A nanobody against a DUF1653 domain-containing protein

The surface this nanobody covers is made of beta strands and neighboring loops, where aromatic rings lie among charged side chains. It belongs to a DUF1653 domain-containing protein from Faecalibaculum rodentium. The structures and binding effects described here are predictions from computer-built interfaces, and none is a measurement.

Target sequence: MKRELHVGRGYKHFCGKTYIPQKVVRNADNPEQLMVVYCYPNAGEWWVRSLDEFMSEVDHDKYPYVKQKYRFECAEDEEQE

Starting nanobody: QVQLVESGGGSVQPGGSLRLSCVVSGYTSSVAIMGWFRQVPGKGLEWVSGIYIGDGNTYYADSVKGRFTISQDNAKNTVYLQMNSLKPEDTAMYYCAADVLLPGRPEPKRYWGKGTQVTVSS

The two are predicted to dock like this:
Amino acid sequence: MKRELHVGRGYKHFCGKTYIPQKVVRNADNPEQLMVVYCYPNAGEWWVRSLDEFMSEVDHDKYPYVKQKYRFECAEDEEQE
Amino acid sequence: QVQLVESGGGSVQPGGSLRLSCVVSGYTSSVAIMGWFRQVPGKGLEWVSGIYIGDGNTYYADSVKGRFTISQDNAKNTVYLQMNSLKPEDTAMYYCAADVLLPGRPEPKRYWGKGTQVTVSS
């Protein structure tokens, strides 16, 4: 089931840091691929990765103690399933 | 760069207690999660307990809930595993692990200690 990305909302990475998606953009080298620009506020930490990867599930084989289903979760994810 | 050193292992009788320690050096302010895993020879690695360093939330495998307690002393860069009511099936090599948020990386990197042996036998 695909989730909806909410730009401007806090998304908790499974390691405990909360990031804020700022914009969804297209990859100029592959325009079918959507990318998420996201940041850790006040730290100058900025990242980009594909939308599919941002919205993907935790690898629970590697992180069996992680209860979070998705690599990045916000509160509305709990309501959408 | 990041090093983890376990201590506190040993031999005890069933029902006994031990406290394991894991001291972290290097990039200690960037450690996000610490945990304990264990391995019985011939079997895979089993997760035991974890702690989120920032908020202090703790988690336990079902097999150790109520008997083991993980805690932290950030001033000493140390995580502890208090193991009470030990059973023979707790016999294993215990490894400390740290998930570290390194500068310039979007995902944590996991570091392991060398392990400390715990033996529970009559």

Residues are numbered sequentially along each chain, without an antibody numbering scheme. At the start, the binder's CDR3 loop reaches target His13, Phe14, Cys15, Lys17, Trp47, Arg49 and Arg71, as well as the loop from Lys62 to Tyr65. CDR1, CDR2 and the framework add contacts around target Cys15 and Tyr65. Every mutation is in the binder, and each mutant is made from, and compared with, the best design so far.

Mutant 1. Glu107Asp and Pro108Ser, neighbors in CDR3, are together disfavored by the calculation. Glu107 hydrogen-bonds to target His13 and forms salt bridges with Arg49 and Arg71, while Pro108 rests against target His13, Phe14 and Cys15. The mutant cannot be placed reliably, and the effect of shortening the acid cannot be separated from that of losing the ring.

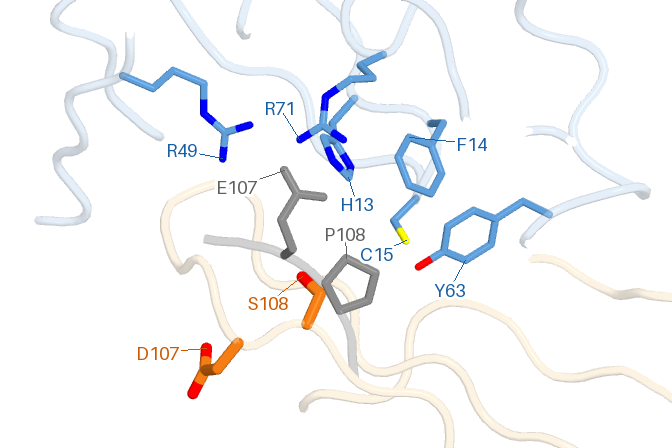
Glu107Asp and Pro108Ser laid onto the earlier pose near target His13, Phe14, Arg49 and Arg71, with old side chains gray, new ones orange and target residues blue. Each close-up shows one of several predicted models, with close polar atoms joined by dashes; the text follows the consensus of the predictions, so the two can differ.

Mutant 2. The calculation disfavors Tyr52Trp in CDR2 combined with Gly104Leu in CDR3. Tyr52 hydrogen-bonds to the backbone of target Phe14 and touches Cys15, and Gly104 grazes target Trp47. Both replacements add bulk, so crowding is plausible, but no dependable pose emerges to show it.

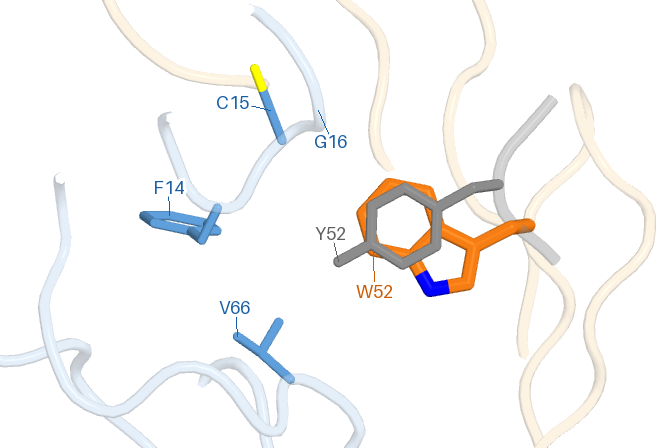
Tyr52Trp beside target Phe14, Cys15, Gly16 and Val66.

Mutant 3. Pro108Ile, alone in CDR3, is disfavored and leaves the binder's placement uncertain. Isoleucine is hydrophobic enough to replace proline against target His13, Phe14 and Cys15, which suggests that the ring's shape or its restraint on the backbone matters.

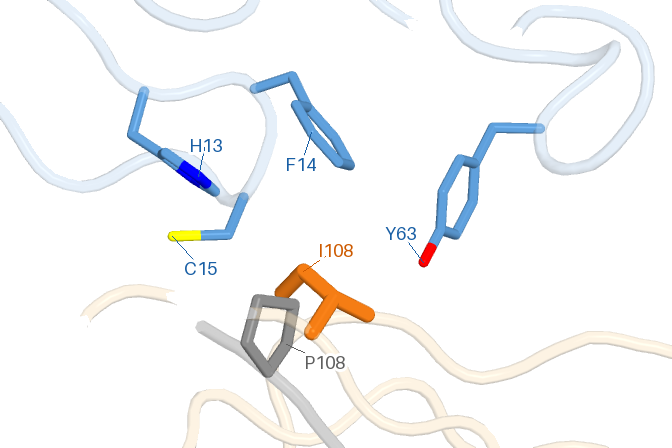
Pro108Ile beside target His13, Phe14, Cys15 and Tyr63.

Mutant 4. Pro106Leu in CDR3 is favored by the calculation. Proline lies against target Trp47, whereas leucine meets target Arg49, Glu53 and Arg71 and makes a backbone hydrogen bond to His13. Replacing proline frees a backbone NH, and leucine probably suits the hydrocarbon stems of those charged residues. Binder Leu101 gains contact with target His13, and binder Pro103 with target Tyr40 and Trp47, although binder Glu107 loses its salt bridge to Arg49. Leu106 is carried forward.

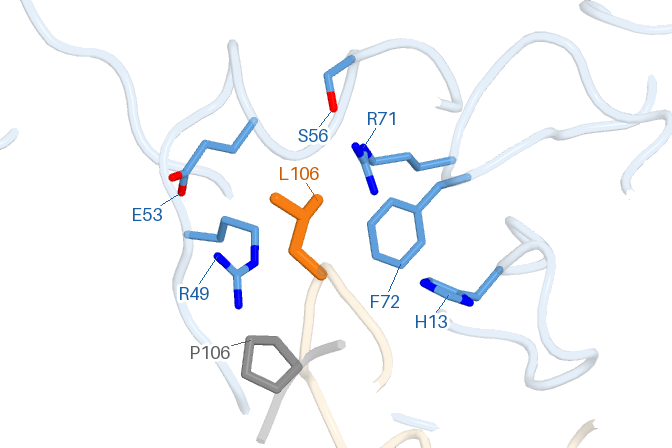
Pro106Leu near target His13, Arg49, Glu53 and Arg71, with the old binder laid onto the new pose.

Mutant 5. Glu107Asp, now on its own, is favored. In the Leu106 background, glutamate pairs with target Lys62 and Arg71 and hydrogen-bonds to Tyr63. Aspartate keeps the Arg71 salt bridge and nestles against Tyr63 and Arg71, while binder Pro108 gains a backbone hydrogen bond to target Tyr63. The shorter acid may let the loop settle closer. It is kept, a reminder that a mutation from a disfavored pair can fare differently in another setting.

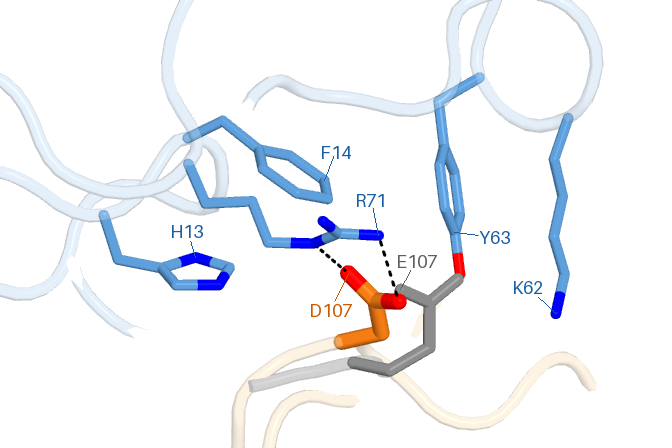
Glu107Asp near target Lys62, Tyr63 and Arg71.

Mutant 6. The calculation favors Tyr59Arg in CDR2 together with Leu101Tyr in CDR3. Arg59 retains tyrosine's contacts with target Tyr65 and Lys67 and adds a hydrogen bond to the Tyr65 backbone, though it brings a positive charge near Lys67. Tyr101 preserves leucine's contacts with target His13 and Cys15, extends to Lys17 and Tyr19, and hydrogen-bonds to Tyr19. Either mutation could account for the gain, and both join the best design so far.

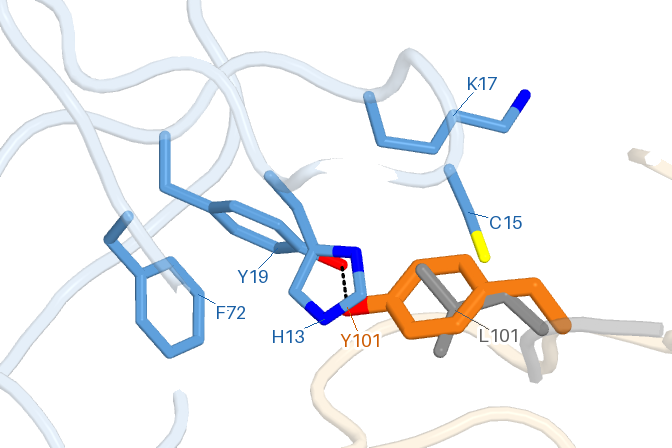
Leu101Tyr near target His13, Cys15, Lys17 and Tyr19.

Mutant 7. Asp99Ser in CDR3 is strongly disfavored, even though serine also hydrogen-bonds to target Tyr65. Binder Phe37 gains contact with that tyrosine, while binder Arg110 comes away from target Tyr63. These shifts hardly explain so large an effect. The negative charge may strengthen the hydrogen bond or help organize the loop.

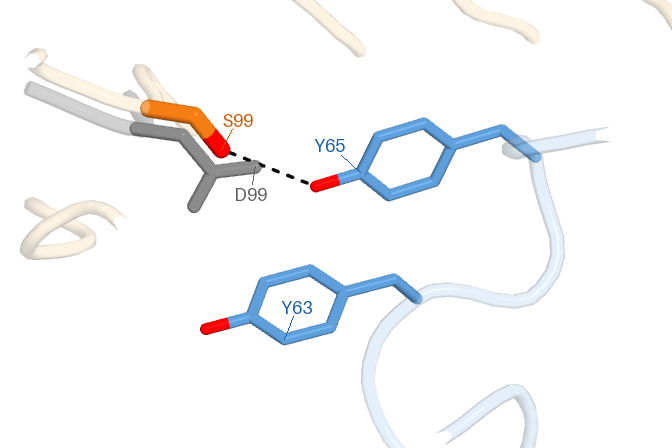
Asp99Ser beside target Tyr63 and Tyr65.

Mutant 8. With Asp107Asn in CDR3, the calculation strongly disfavors the design. The salt bridge to target Arg71 becomes an ordinary hydrogen bond, the snug contact with Tyr63 and Arg71 goes, and binder Pro108 loses its backbone bond to target Tyr63. Because the amide is nearly the same size as the acid, charge is the likely requirement.

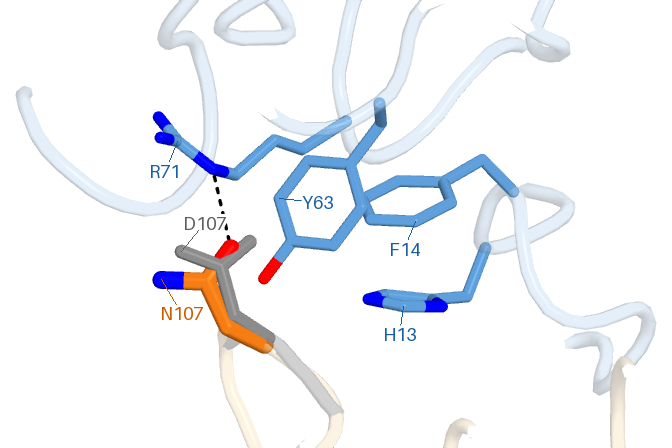
Asp107Asn near target Tyr63 and Arg71.

Mutant 9. Tyr101Asn and Arg110Phe, both in CDR3, are strongly disfavored as a pair. The first removes the ring spanning target His13, Cys15, Lys17 and Tyr19. The second removes a side chain that leans on target Tyr63 and hydrogen-bonds to Tyr65 and the Lys62 backbone. The model finds no convincing pose, and either loss could be responsible.

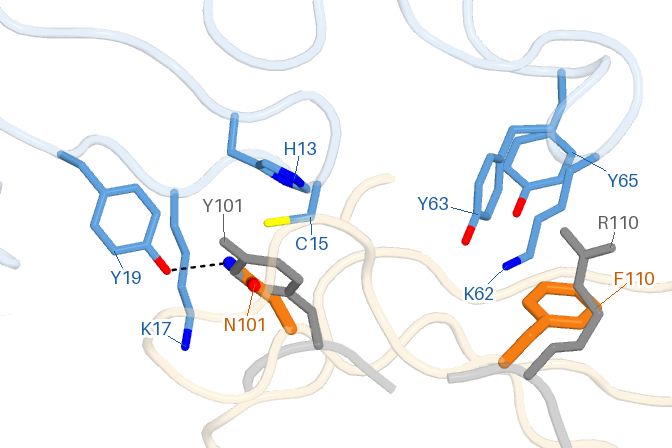
Tyr101Asn and Arg110Phe with target His13, Lys17, Tyr19, Lys62, Tyr63 and Tyr65.

Mutant 10. The calculation disfavors Tyr101Phe, which takes just a hydroxyl from CDR3. The ring still touches target Lys17 and Tyr19, but the hydrogen bond to Tyr19 disappears, along with the contacts to His13 and Cys15. The hydroxyl seems to help position the whole ring.

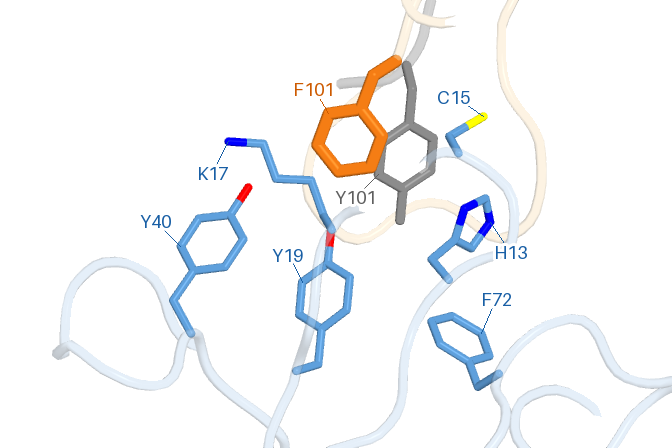
Tyr101Phe near target His13, Cys15, Lys17 and Tyr19.

Mutant 11. Combining Leu106Val with Asp107Ser in CDR3 is strongly disfavored. Valine has less reach than the leucine lying against target Arg49, Glu53 and Arg71, and serine cannot form aspartate's salt bridge to Arg71. The result agrees with the need for charge suggested by Asp107Asn, but the mutant has no trustworthy pose and valine's share is unknown.

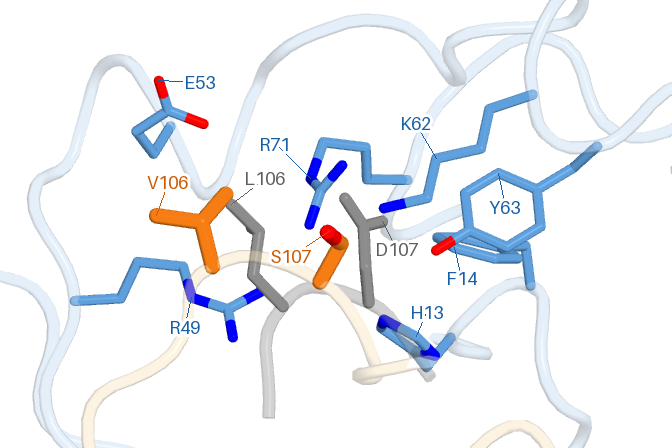
Leu106Val and Asp107Ser near target His13, Arg49, Glu53, Tyr63 and Arg71.

Mutant 12. Gly104His, paired in CDR3 with the reversion Leu106Pro, is strongly disfavored by the calculation. The binder shifts on the target. Glycine's backbone hydrogen bonds to target Tyr19, Tyr38 and Arg49 give way to a histidine bond with Glu45. Proline gives up leucine's contacts, returning to target Trp47 and making a backbone bond to Tyr19, while binder Tyr101 leaves Tyr19. New bonds form, including a salt bridge from binder Asp107 to target Arg49, but apparently do not make up for the disrupted loop fit.

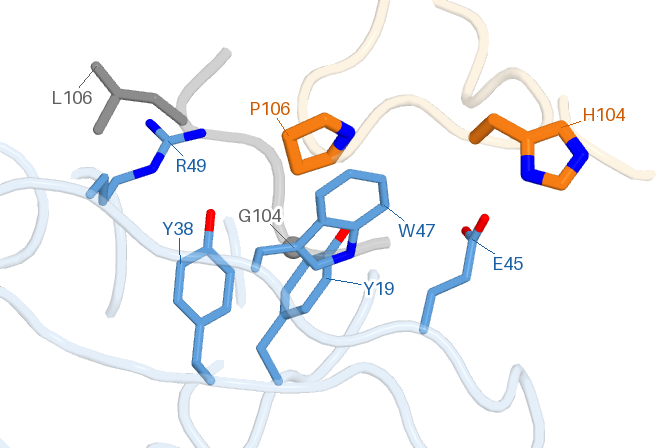
Gly104His and Leu106Pro near target Tyr19, Tyr38, Glu45, Trp47 and Arg49, with the old binder laid onto the new pose.

Mutant 13. Pro108Asn in CDR3 is strongly disfavored. Asparagine keeps proline's contacts with target Phe14 and Tyr63, including the backbone hydrogen bond, but misses Cys15. Binder Ala32 also loses target Cys15, and binder Arg110 no longer leans on target Tyr63. As with isoleucine, losing the ring may unsettle the surrounding fit.

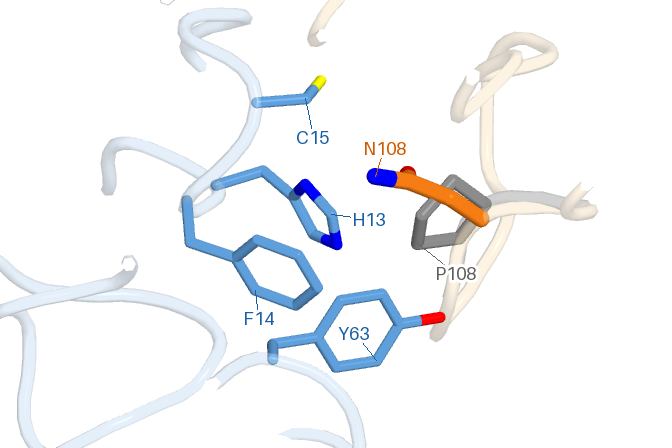
Pro108Asn beside target Phe14, Cys15 and Tyr63.

Mutant 14. The calculation strongly disfavors Tyr52Val in CDR2. In the best design so far, this tyrosine only brushes target Phe14, Tyr65 and Val66, and valine makes no consistent contact. Such light contacts leave the size of the effect unexplained, though the ring might support neighboring binder loops.

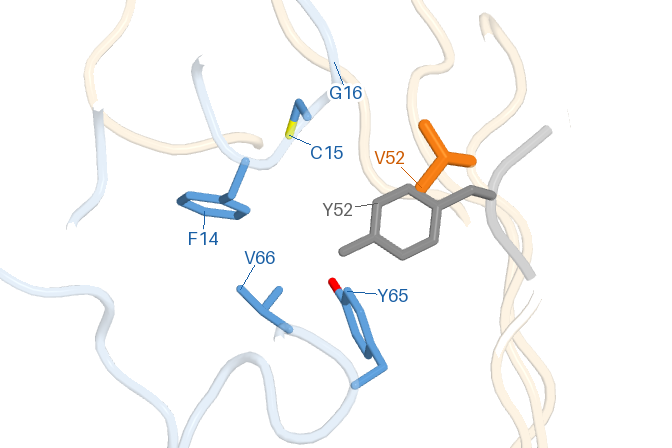
Tyr52Val near target Phe14, Cys15, Tyr65 and Val66.

Mutant 15. Leu106Phe in CDR3 is also strongly disfavored. Like leucine, phenylalanine touches target Arg49, Glu53 and Arg71 and makes the backbone bond to His13. The visible loss lies elsewhere, between binder Tyr101 and target His13. The larger ring may nudge the loop, but the contacts offer only a partial explanation.

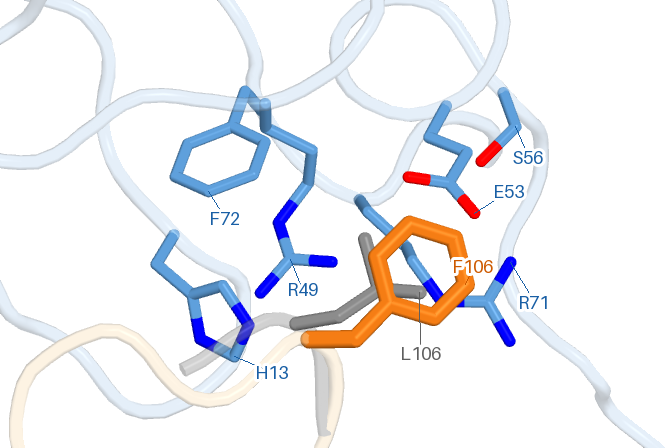
Leu106Phe among target His13, Arg49, Glu53 and Arg71.

Mutant 16. Ile33Val in CDR1 and Pro103Ser in CDR3 are jointly favored by the calculation. Valine maintains isoleucine's contact with target Tyr65. Serine keeps proline's contact with target Trp47, trades Tyr40 for Lys17, and hydrogen-bonds to Glu45, a natural partner for a hydroxyl. Binder Tyr52 also gains contact with target Cys15. The new hydrogen bond is a plausible contributor, but neither mutation is tested alone. Both are carried forward.

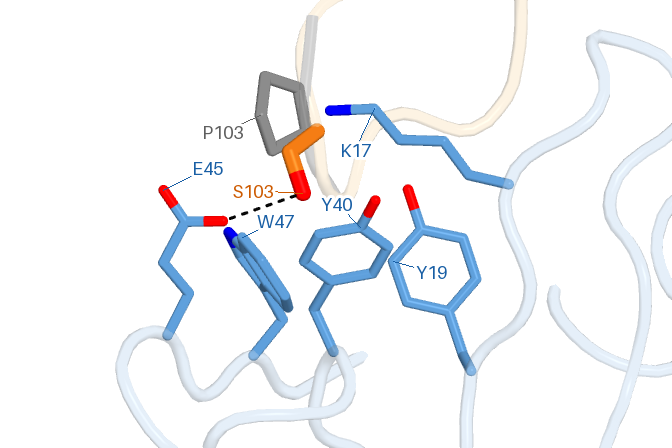
Pro103Ser near target Lys17, Tyr40, Glu45 and Trp47.

Mutant 17. Together, Tyr101Phe and Pro108Trp in CDR3 are strongly disfavored. Phe101 retains only target Cys15 from tyrosine's contacts. Trp108 extends proline's footprint to target Tyr65 and Val66, and new hydrogen bonds appear elsewhere, but binder Ala32 and Tyr52 lose target Cys15, and Tyr52 loses its bond to the Phe14 backbone. Tyr101Phe is already disfavored alone, so tryptophan cannot take all the blame.

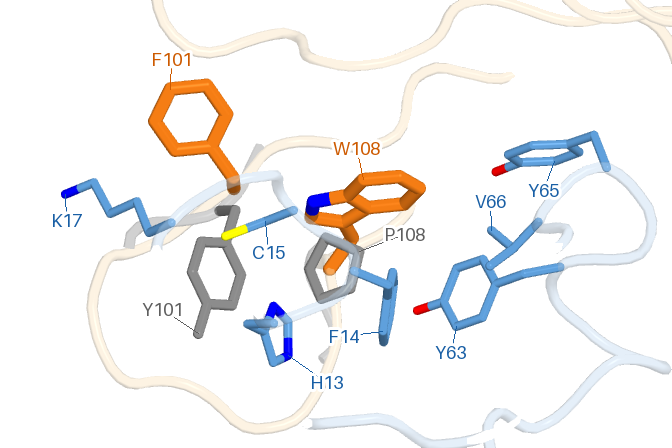
Tyr101Phe and Pro108Trp near target Phe14, Cys15, Lys17, Tyr63, Tyr65 and Val66.

Mutant 18. The calculation disfavors Pro108Phe in CDR3. Phenylalanine preserves proline's contacts and adds target Tyr65. Binder Ser103 gains a backbone bond to target Trp47 but leaves Lys17, binder Ala32 loses target Cys15, and binder Tyr52 loses its bond to target Phe14. The added surface seems to come at the neighbors' expense.

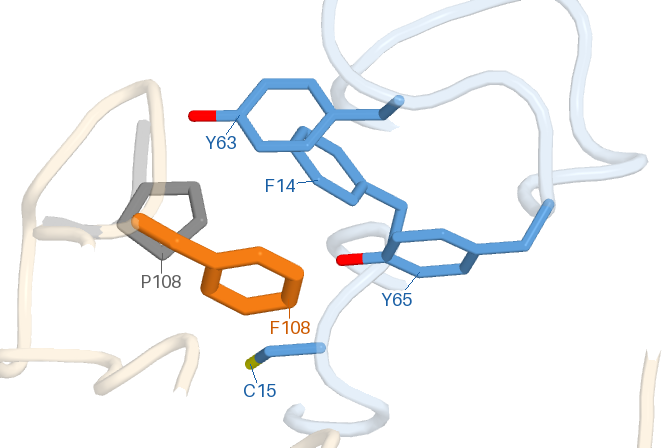
Pro108Phe beside target Phe14, Cys15, Tyr63 and Tyr65.

Mutant 19. Tyr101Thr with Leu106Tyr, both in CDR3, is strongly disfavored by the calculation. Threonine merely skims target Cys15 and Lys17, without tyrosine's bond to Tyr19. Tyr106 keeps leucine's contacts and adds a hydrogen bond to target Glu53, yet binder Gly104 loses its backbone bonds to target Tyr19 and Arg49, and binder Ser103 loses target Lys17. Earlier single mutants suggest that both changes could be costly.

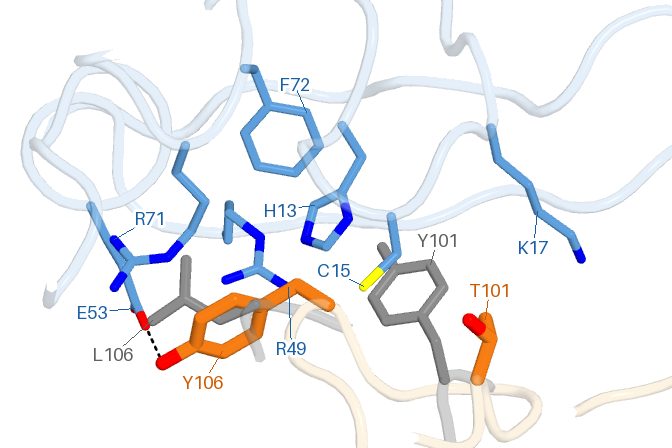
Tyr101Thr and Leu106Tyr near target Cys15, Lys17, Arg49, Glu53 and Arg71.

The best design overall is mutant 16, which carries Ile33Val, Tyr59Arg, Leu101Tyr, Pro103Ser, Pro106Leu and Glu107Asp. The calculation strongly favors it over the starting nanobody, and its interface is predicted with confidence.

Final nanobody: QVQLVESGGGSVQPGGSLRLSCVVSGYTSSVAVMGWFRQVPGKGLEWVSGIYIGDGNTRYADSVKGRFTISQDNAKNTVYLQMNSLKPEDTAMYYCAADVYLSGRLDPKRYWGKGTQVTVSS

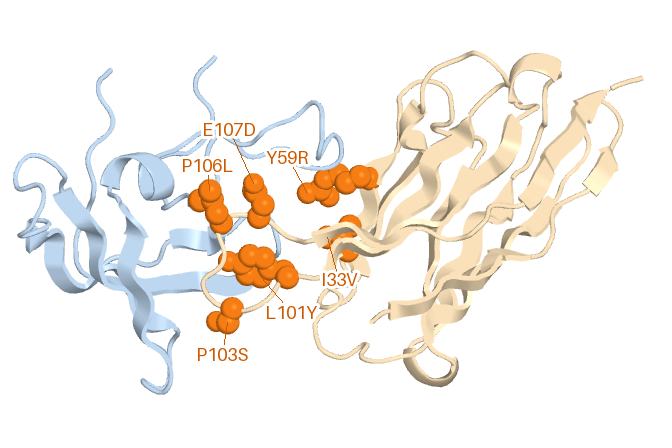
The final complex, with the target pale blue, the binder pale orange and side chains that differ from the start as orange spheres.

On this target, the predictions favor an interface carried mainly by a closely fitted CDR3. They prefer tyrosine at binder position 101, with its ring across target His13, Cys15 and Lys17 and its hydroxyl toward Tyr19. Leucine suits position 106 against target Arg49, Glu53 and Arg71, aspartate suits 107 opposite target Arg71, and proline suits 108 against target Phe14, Cys15 and Tyr63. Asp99 at target Tyr65 and Tyr52 beside target Phe14 are also worth retaining.

The evidence is less direct for binder Val33, Arg59 and Ser103, which arrive in paired mutations, and for Gly104 and Arg110, which are replaced only in pairs. Their modeled contacts support a small hydrogen-bonding residue at 103 near target Glu45, glycine at 104 where the backbone meets the target's strands, and arginine at 110 reaching the Lys62 backbone.

The predictions argue against neutralizing binder Asp99 or Asp107, shrinking Tyr52, removing the hydroxyl of Tyr101, putting an aromatic ring at 106, or replacing Pro108. They favor side chains that fit while preserving their neighbors' contacts over larger ones that simply touch more of the target.